The target is S-adenosylmethionine decarboxylase proenzyme from Candidatus Amesbacteria, possibly a single domain of it.

Target sequence: MQKTSSLPDKPFTQHFVIWVYKPKVMPKTETEVVYLLSELCRRLNLTLISTVVNLFSPHGITAAAILSQSHLVIHTWPEREYLRVDLVICVKQEHDTVERELSIIFEPEMIMVTA

Starting nanobody, numbered sequentially along the chain: QVQLVESGGGLVQAGGSLRLACIASGRTFSDYNMAWFRQAPGKEREFVAAIRRDVGLTYYGESVKGRFTISRDNAKNTVYLQMNRLKPEDTAVYFCAATTRPRIGIPKPSDLDFWGQGTQVTVSS

This is the structural model for those sequences.
Amino acid sequence: MQKTSSLPDKPFTQHFVIWVYKPKVMPKTETEVVYLLSELCRRLNLTLISTVVNLFSPHGITAAAILSQSHLVIHTWPEREYLRVDLVICVKQEHDTVERELSIIFEPEMIMVTA
Amino acid sequence: QVQLVESGGGLVQAGGSLRLACIASGRTFSDYNMAWFRQAPGKEREFVAAIRRDVGLTYYGESVKGRFTISRDNAKNTVYLQMNRLKPEDTAVYFCAATTRPRIGIPKPSDLDFWGQGTQVTVSS
Repeated sequence: MQKTSSLPDKPFTQHFVIWVYKPKVMPKTETEVVYLLSELCRRLNLTLISTVVNLFSPHGITAAAILSQSHLVIHTWPEREYLRVDLVICVKQEHDTVERELSIIFEPEMIMVTA
Repeated sequence: QVQLVESGGGLVQAGGSLRLACIASGRTFSDYNMAWFRQAPGKEREFVAAIRRDVGLTYYGESVKGRFTISRDNAKNTVYLQMNRLKPEDTAVYFCAATTRPRIGIPKPSDLDFWGQGTQVTVSS
């Protein structure tokens, strides 16, 4: 028998790619980036479980966070006045909410949220 | 809304110590980033110390680094400023201030939403 149009469902996921241009709030240390990640999680009602941080020479930070609701990664390019957040979550978040809360945290000149 | 009340100011001899407290009334004190500023007569308000919601992130003004320590007790809704090796130059009105905004680095006065009325610290030679 041939399968019909019924396909297996996949788990709910959202993948936001967030481009943050000229943020007034740019973390430079491990303690600073962990603080901002905890604030991001608190504001989006996500639970931060653990972080791994790498500081690049001469500039830049990559930090990955495990959440109860999956994960996120932040990359900073302070020399280009720019950072990026990749947020992968298994709970629904509104595009406007993500944009608003990240704007509060980073105070950018421009922010782009794609899902 | 939060209301902030400073205490612990007074007259102290140079080289002495003083501990300021700032008691917050209102909800969710643990959500606030807290700071101390000071203002001497005829001068602009000067940053002294800040402590974020996460107690592991603190900042100090250069003139007080190594002498002053900021701390918080969320159970008592209180932020403290321990001031050691006081100098006449530390004479000022000390203000407690607060915000919920997620800032890093040394805050400017415009970054703080709530302010106490201040407590006078006078250091005699």

Every structure and outcome here reflects how a structure prediction model sees the interface, and none comes from an experiment.

Round 1 makes two mutations in the binder's CDR3, I104->L and G105->Y. In the starting design, which serves as the reference, I104 rests against target V25, P27, E32, Y35 and L36, while G105 only grazes target E32. The variant is a much poorer predicted binder, and the model cannot place it reliably. Leucine branches differently from isoleucine and tyrosine adds considerable bulk, so either could disturb the fit of the loop.

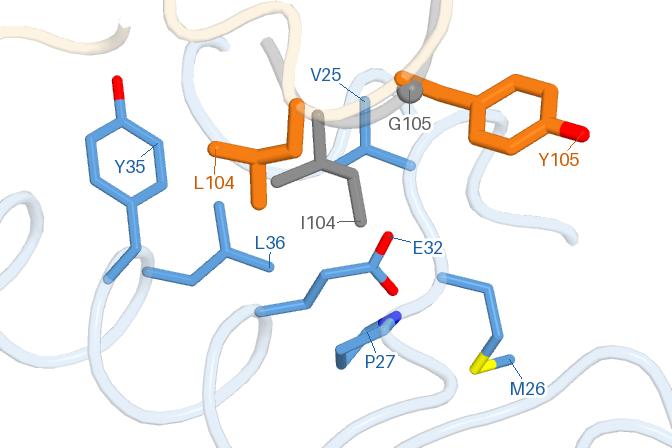
I104->L and G105->Y are overlaid on the reference pose near target V25, P27, E32, Y35 and L36, with old side chains in gray, new ones in orange and target residues in blue. These views use one predicted model apiece and draw its polar contacts as dashes; a bond that most other predictions lack is treated as absent in the text.

Round 2 pairs D31->N in CDR1 with G105->P. Both original residues lie at the edge of the contact, D31 near target R42 and G105 near target E32. Predicted binding is sharply reduced, with no dependable pose. Asparagine gives up a negative charge near an arginine, and proline restricts a backbone that glycine leaves flexible, but the two effects cannot be separated.

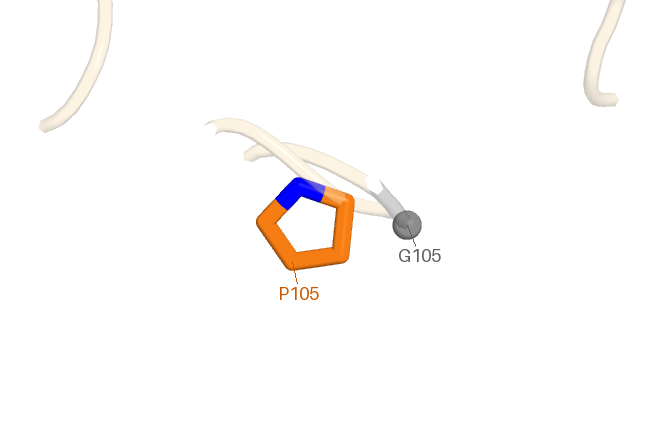
G105->P is overlaid on the reference pose, with no target residue close enough to be drawn.

Round 3 combines D31->T with R53->A in CDR2. D31 brushes target R42, while R53 forms a salt bridge with target E39 and lies against R42 despite their like charges. The pair is predicted to destabilize the complex severely, and no clear binding mode emerges. Losing the salt bridge is a plausible cause, although the acid at position 31 is also gone.

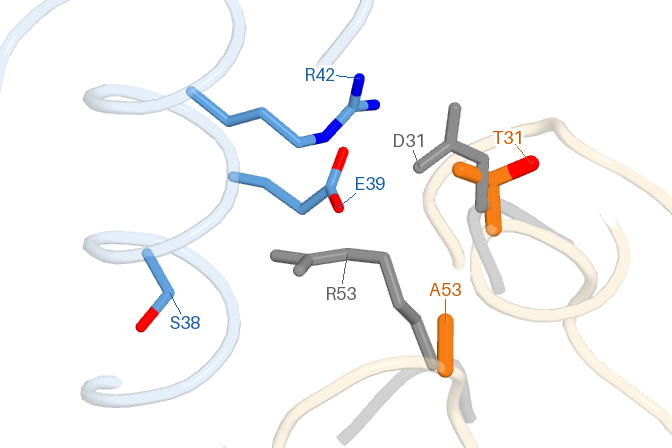
R53->A and D31->T are shown with target S38, E39 and R42.

Round 4 tests D54->F alone, at a CDR2 residue with no persistent target contact. The variant is far less likely to bind, by the model, and its placement is uncertain. The contacts do not explain this, though an aromatic ring in place of a small acid might alter the shape of the loop.

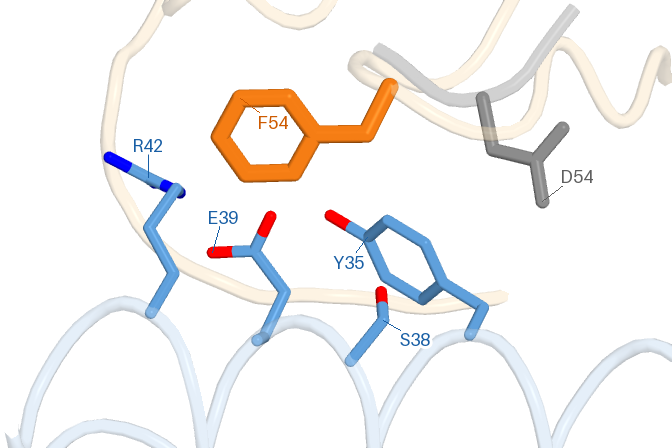
D54->F is overlaid on the reference pose beside target Y35, S38, E39 and R42.

Round 5 introduces R53->Y and P102->R. R53 pairs with target E39, and P102, in CDR3, sits against target E39, R43, I104 and I105. The modelled interface deteriorates greatly, leaving no trustworthy pose. Tyrosine cannot keep the salt bridge, and arginine at 102 would bring a long, positive side chain toward target R43 and two isoleucines. Either may be responsible.

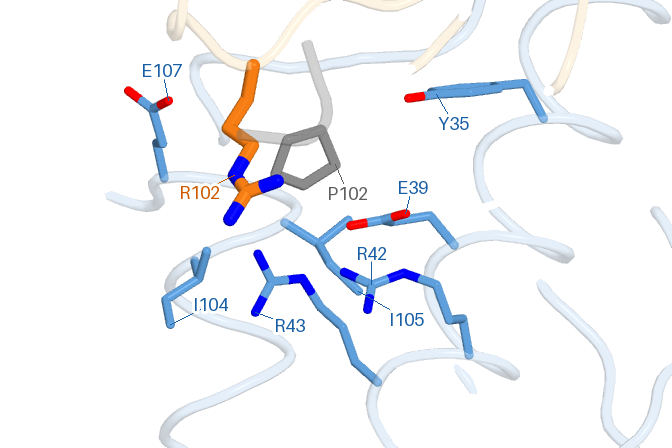
P102->R is shown with target Y35, E39, R42, R43, I104, I105 and E107.

Round 6 reverses a charge in CDR3 with K108->E, where the lysine makes no lasting contact with the target. Predicted binding is essentially unchanged, and the starting design remains the reference. The glutamate also stays clear of the target, which probably explains the tolerance. Binder R103 stops packing against target E107, at no evident cost.

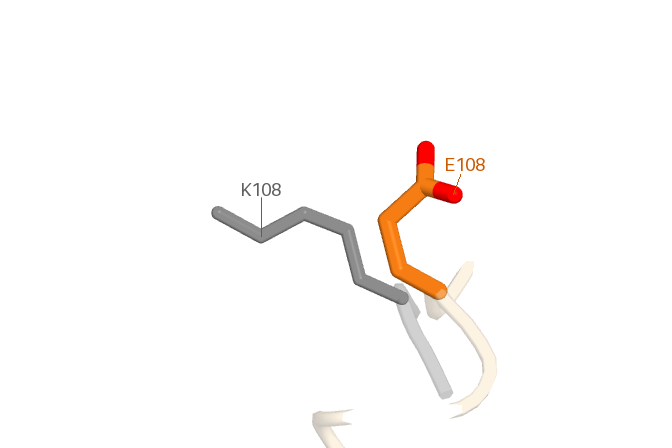
K108->E is shown, with no target residue near enough to appear.

Round 7 makes R53->A and L57->D, both in CDR2. R53 supplies the bridge to target E39, and L57 lies across target T31, E32 and Y35. The result is a far poorer predicted binder that the model cannot dock with confidence. Besides removing the bridge, the pair trades a hydrophobic contact for a negative charge near target E32, which would be expected to repel it.

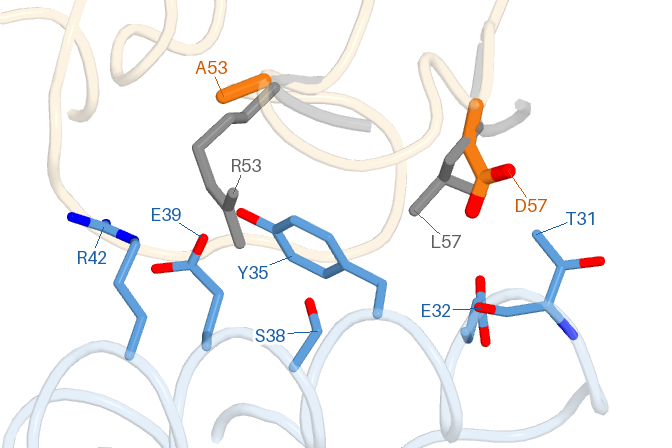
R53->A and L57->D are overlaid on the reference pose with target T31, E32, Y35, S38, E39 and R42.

Round 8 changes the same residues by R53->E and L57->T, again replacing the partner of target E39 and the leucine on target T31, E32 and Y35. Predicted binding drops steeply, and the pose is unresolved. Glutamate could complement target R42 but would face the like charge of E39, while threonine offers less hydrophobic surface than leucine. Neither mutation is isolated.

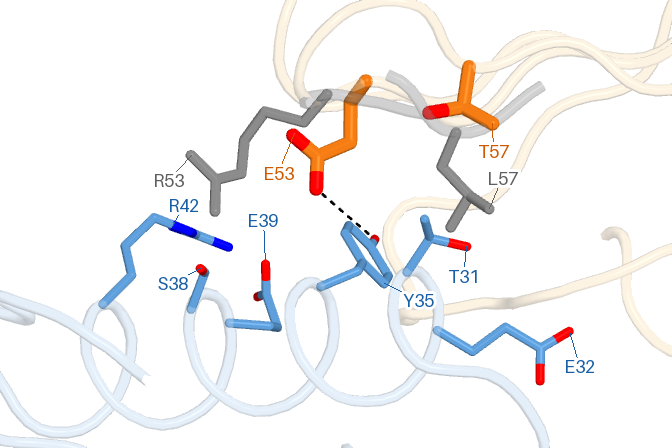
R53->E and L57->T are shown with target T31, E32, Y35, S38, E39 and R42.

Round 9 tests R52->Y, at a CDR2 residue that leans on target Y35. The mutation is predicted to stabilize the complex, and the variant becomes the reference. Y52 keeps the contact with Y35, while binder R53 no longer packs against target R42. A neutral aromatic ring probably suits the target tyrosine better than a flexible, charged chain, and the separation of the two arginines may also help.

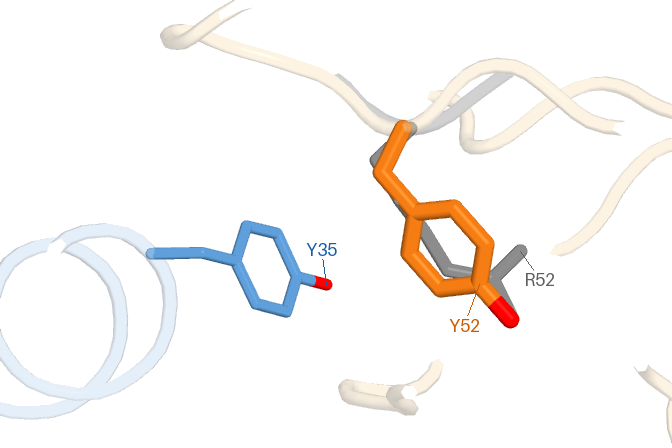
R52->Y is shown beside target Y35.

Round 10 makes two hydrophobic exchanges, L57->I and I104->F. L57 covers target T31, E32 and Y35, and binder I104 meets target V25, P27, E32, Y35 and L36. By the model, the variant is much less likely to bind and has no settled position. Both sites remain nonpolar, which suggests that shape matters at one or both, whether through the shifted branch at 57 or the larger ring at 104.

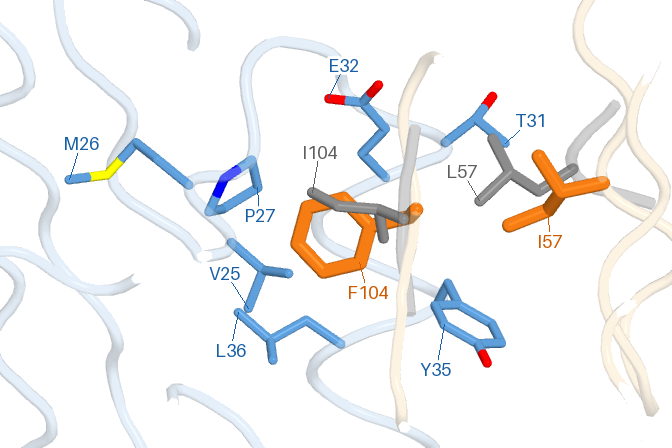
I104->F and L57->I are shown with target V25, M26, P27, T31, E32, Y35 and L36.

Round 11 combines D54->F with P102->V. In the current reference, D54 hydrogen-bonds to target S38 and sits near the like charge of E39, while P102 contacts target E39, R43 and I104. The modelled interface improves, and both mutations are carried forward. F54 spreads over target Y35, S38, E39 and R42, V102 touches target E39 and I105, and binder I104 loses its contact with target P27. Exchanging a repulsive charge for broad packing is a plausible gain. However, D54->F alone was strongly unfavorable in round 4, so its fit appears to depend on Y52, V102 or both.

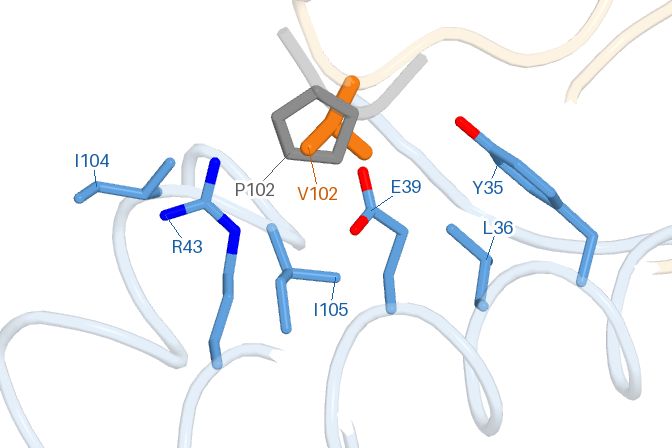
P102->V is shown with target Y35, L36, E39, R43, I104 and I105.

Round 12 tests L57->Q alone, at the leucine lying on target T31, E32 and Y35. Predicted binding is greatly reduced, and the model finds no convincing pose. This isolates position 57 as sensitive. A polar amide is probably a weak substitute for leucine's compact hydrocarbon surface against Y35 and its neighbors.

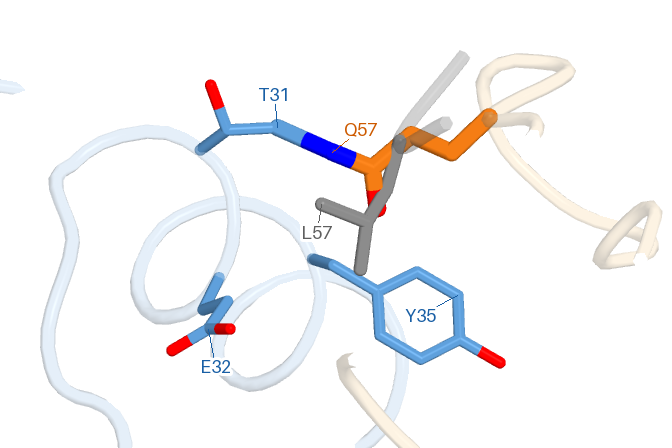
L57->Q is shown with target T31, E32 and Y35.

Round 13 pairs V55->L in CDR2 with G105->Y. V55 touches target Y35, and G105 skims target E32. The changes are predicted to destabilize the complex heavily, with no reliable placement. Both add volume, so crowding is a reasonable inference. All three variants that replace G105 have fared badly, though each carries a second mutation.

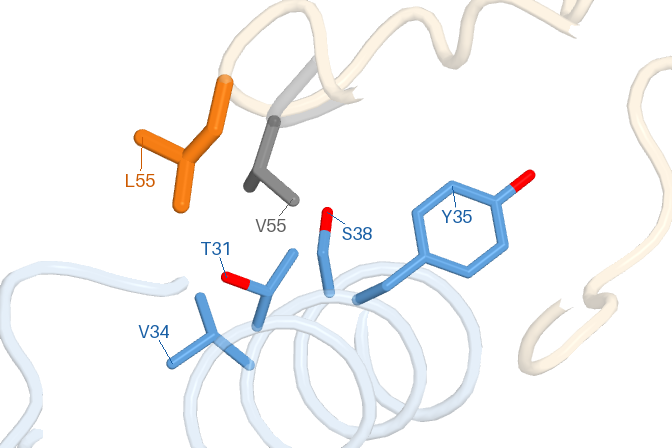
V55->L is shown with target T31, V34, Y35 and S38.

Round 14 makes Y52->R, restoring the original residue, together with V55->A. Both Y52 and V55 rest on target Y35. The variant is a much poorer predicted binder, although it retains a defined pose. R52 packs against Y35 and hydrogen-bonds to it, and A55 contacts target V34 and Y35. These contacts do not account for the decline, but round 9 points to the loss of the aromatic ring at 52 as a likely contributor.

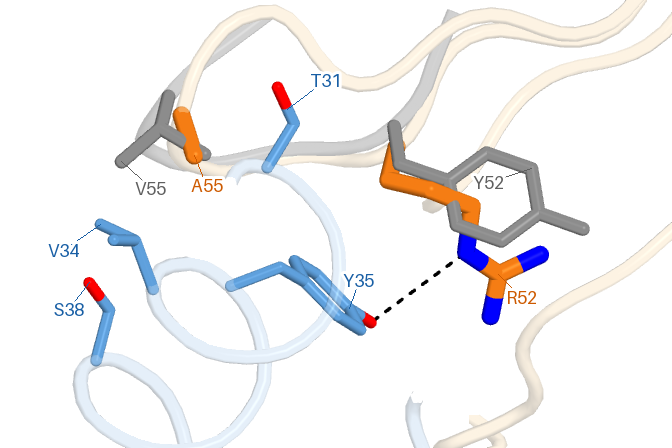
V55->A and Y52->R are shown with target T31, V34, Y35 and S38.

Round 15 introduces L57->N and R103->Y. L57 lies on target T31, E32 and Y35, whereas R103, in CDR3, makes only a faint contact with Y35 in this reference. The modelled interface deteriorates drastically, and no firm pose remains. An amide at 57 may be sufficient cause, as in round 12, so little can be concluded about position 103.

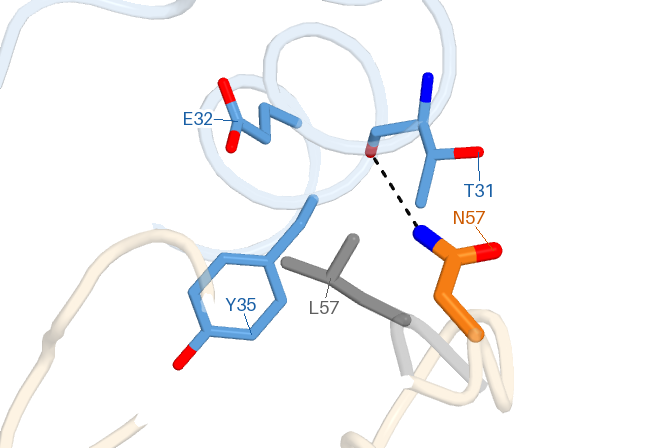
L57->N is shown with target T31, E32 and Y35.

Round 16 combines V55->S with Y59->W in CDR2. V55 contacts target Y35, and Y59 both packs against target E32 and hydrogen-bonds to it. The model rates this variant far less likely to bind and cannot position it reliably. Tryptophan is bulkier and lacks the tyrosine hydroxyl, while serine makes a nonpolar contact polar. Either could weaken the fit.

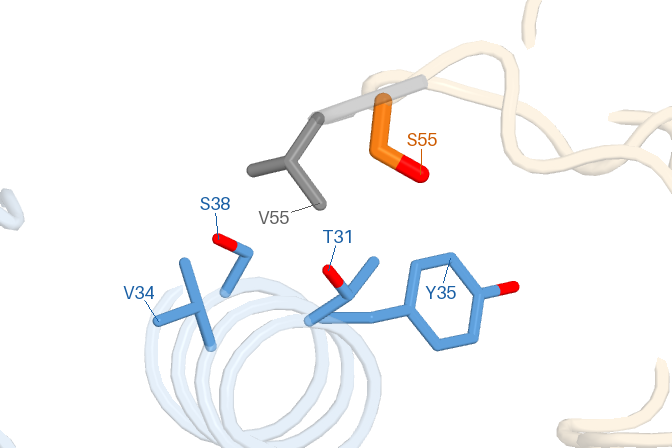
V55->S is shown with target T31, V34, Y35 and S38.

Round 17 makes V102->R and I104->K in the binder's CDR3. V102 touches target E39 and I105, and binder I104 touches target V25, Y35 and L36. Predicted binding is severely reduced, with no well-defined complex. Both mutations place long, charged side chains against largely hydrophobic surface, where the cost of shedding water probably goes unrepaid.

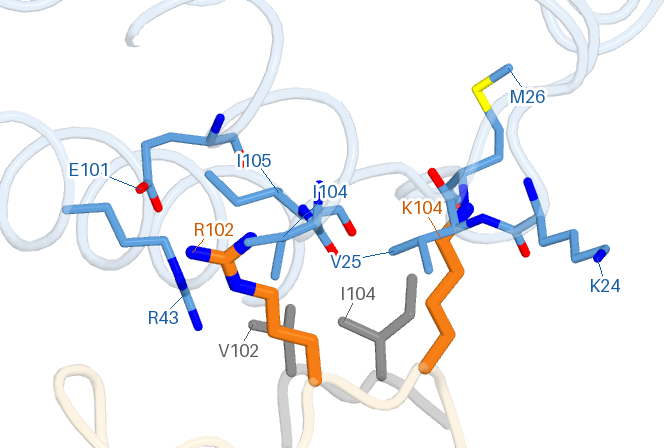
V102->R and I104->K are overlaid on the reference pose with target K24, V25, M26, R43, E101, I104 and I105.

Round 18 shortens two binder side chains with V55->A and I104->V. V55 sits against target Y35, and I104 against target V25, Y35 and L36. The variant is a better predicted binder and becomes the reference. A55 contacts target V34 as well as Y35, and V104 keeps the isoleucine's partners while adding target E32. Smaller nonpolar residues may let the loops settle closer, although neither mutation can be credited alone. The presence of A55 here also strengthens the inference that Y52->R drove the decline in round 14.

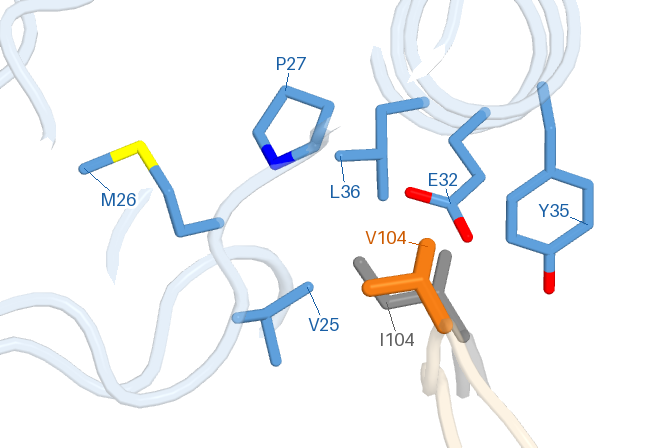
I104->V is shown with target V25, M26, P27, E32, Y35 and L36.

The round 18 design is the best overall. It carries R52->Y, D54->F, V55->A, P102->V and I104->V, has a confidently modelled interface, and is a far better predicted binder than the starting nanobody.

Final sequence: QVQLVESGGGLVQAGGSLRLACIASGRTFSDYNMAWFRQAPGKEREFVAAIYRFAGLTYYGESVKGRFTISRDNAKNTVYLQMNRLKPEDTAVYFCAATTRVRVGIPKPSDLDFWGQGTQVTVSS

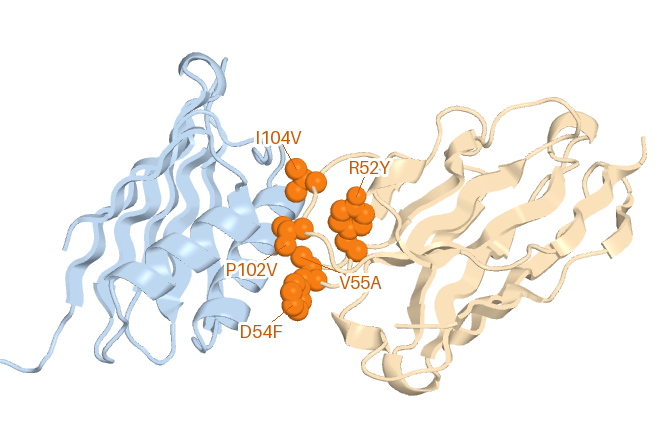
The final complex is shown with the target in pale blue, the binder in pale orange and the side chains that differ from the start as orange spheres.

The predictions favor a binder that surrounds Y35, on the target helix running from T31 to R43, with closely fitted, mostly nonpolar side chains. Binder Y52, F54, A55, L57 and V104 all pack against this tyrosine, and N33 hydrogen-bonds to it. An aromatic residue at 52 and leucine at 57 have the most direct support, from single mutations. Phenylalanine at 54 is favored only in the company of Y52 and V102. Small hydrophobic residues appear to suit positions 55, 102 and 104, with valine at 104 also reaching target V25 and L36.

Around this core, the modelled complex has salt bridges from binder D31 to target R42, binder R53 to target E39 and binder R103 to target E107, plus a hydrogen bond from binder Y59 to target E32. The predictions favor keeping these partners and the glycine at 105, although all were changed only in paired mutations. They disfavor a polar residue or altered branching at 57, long positive side chains at 102 and 104, and added bulk at 55, 104 or 105, again mostly on evidence from pairs. Reversing the charge at 108, away from the interface, brings no predicted benefit.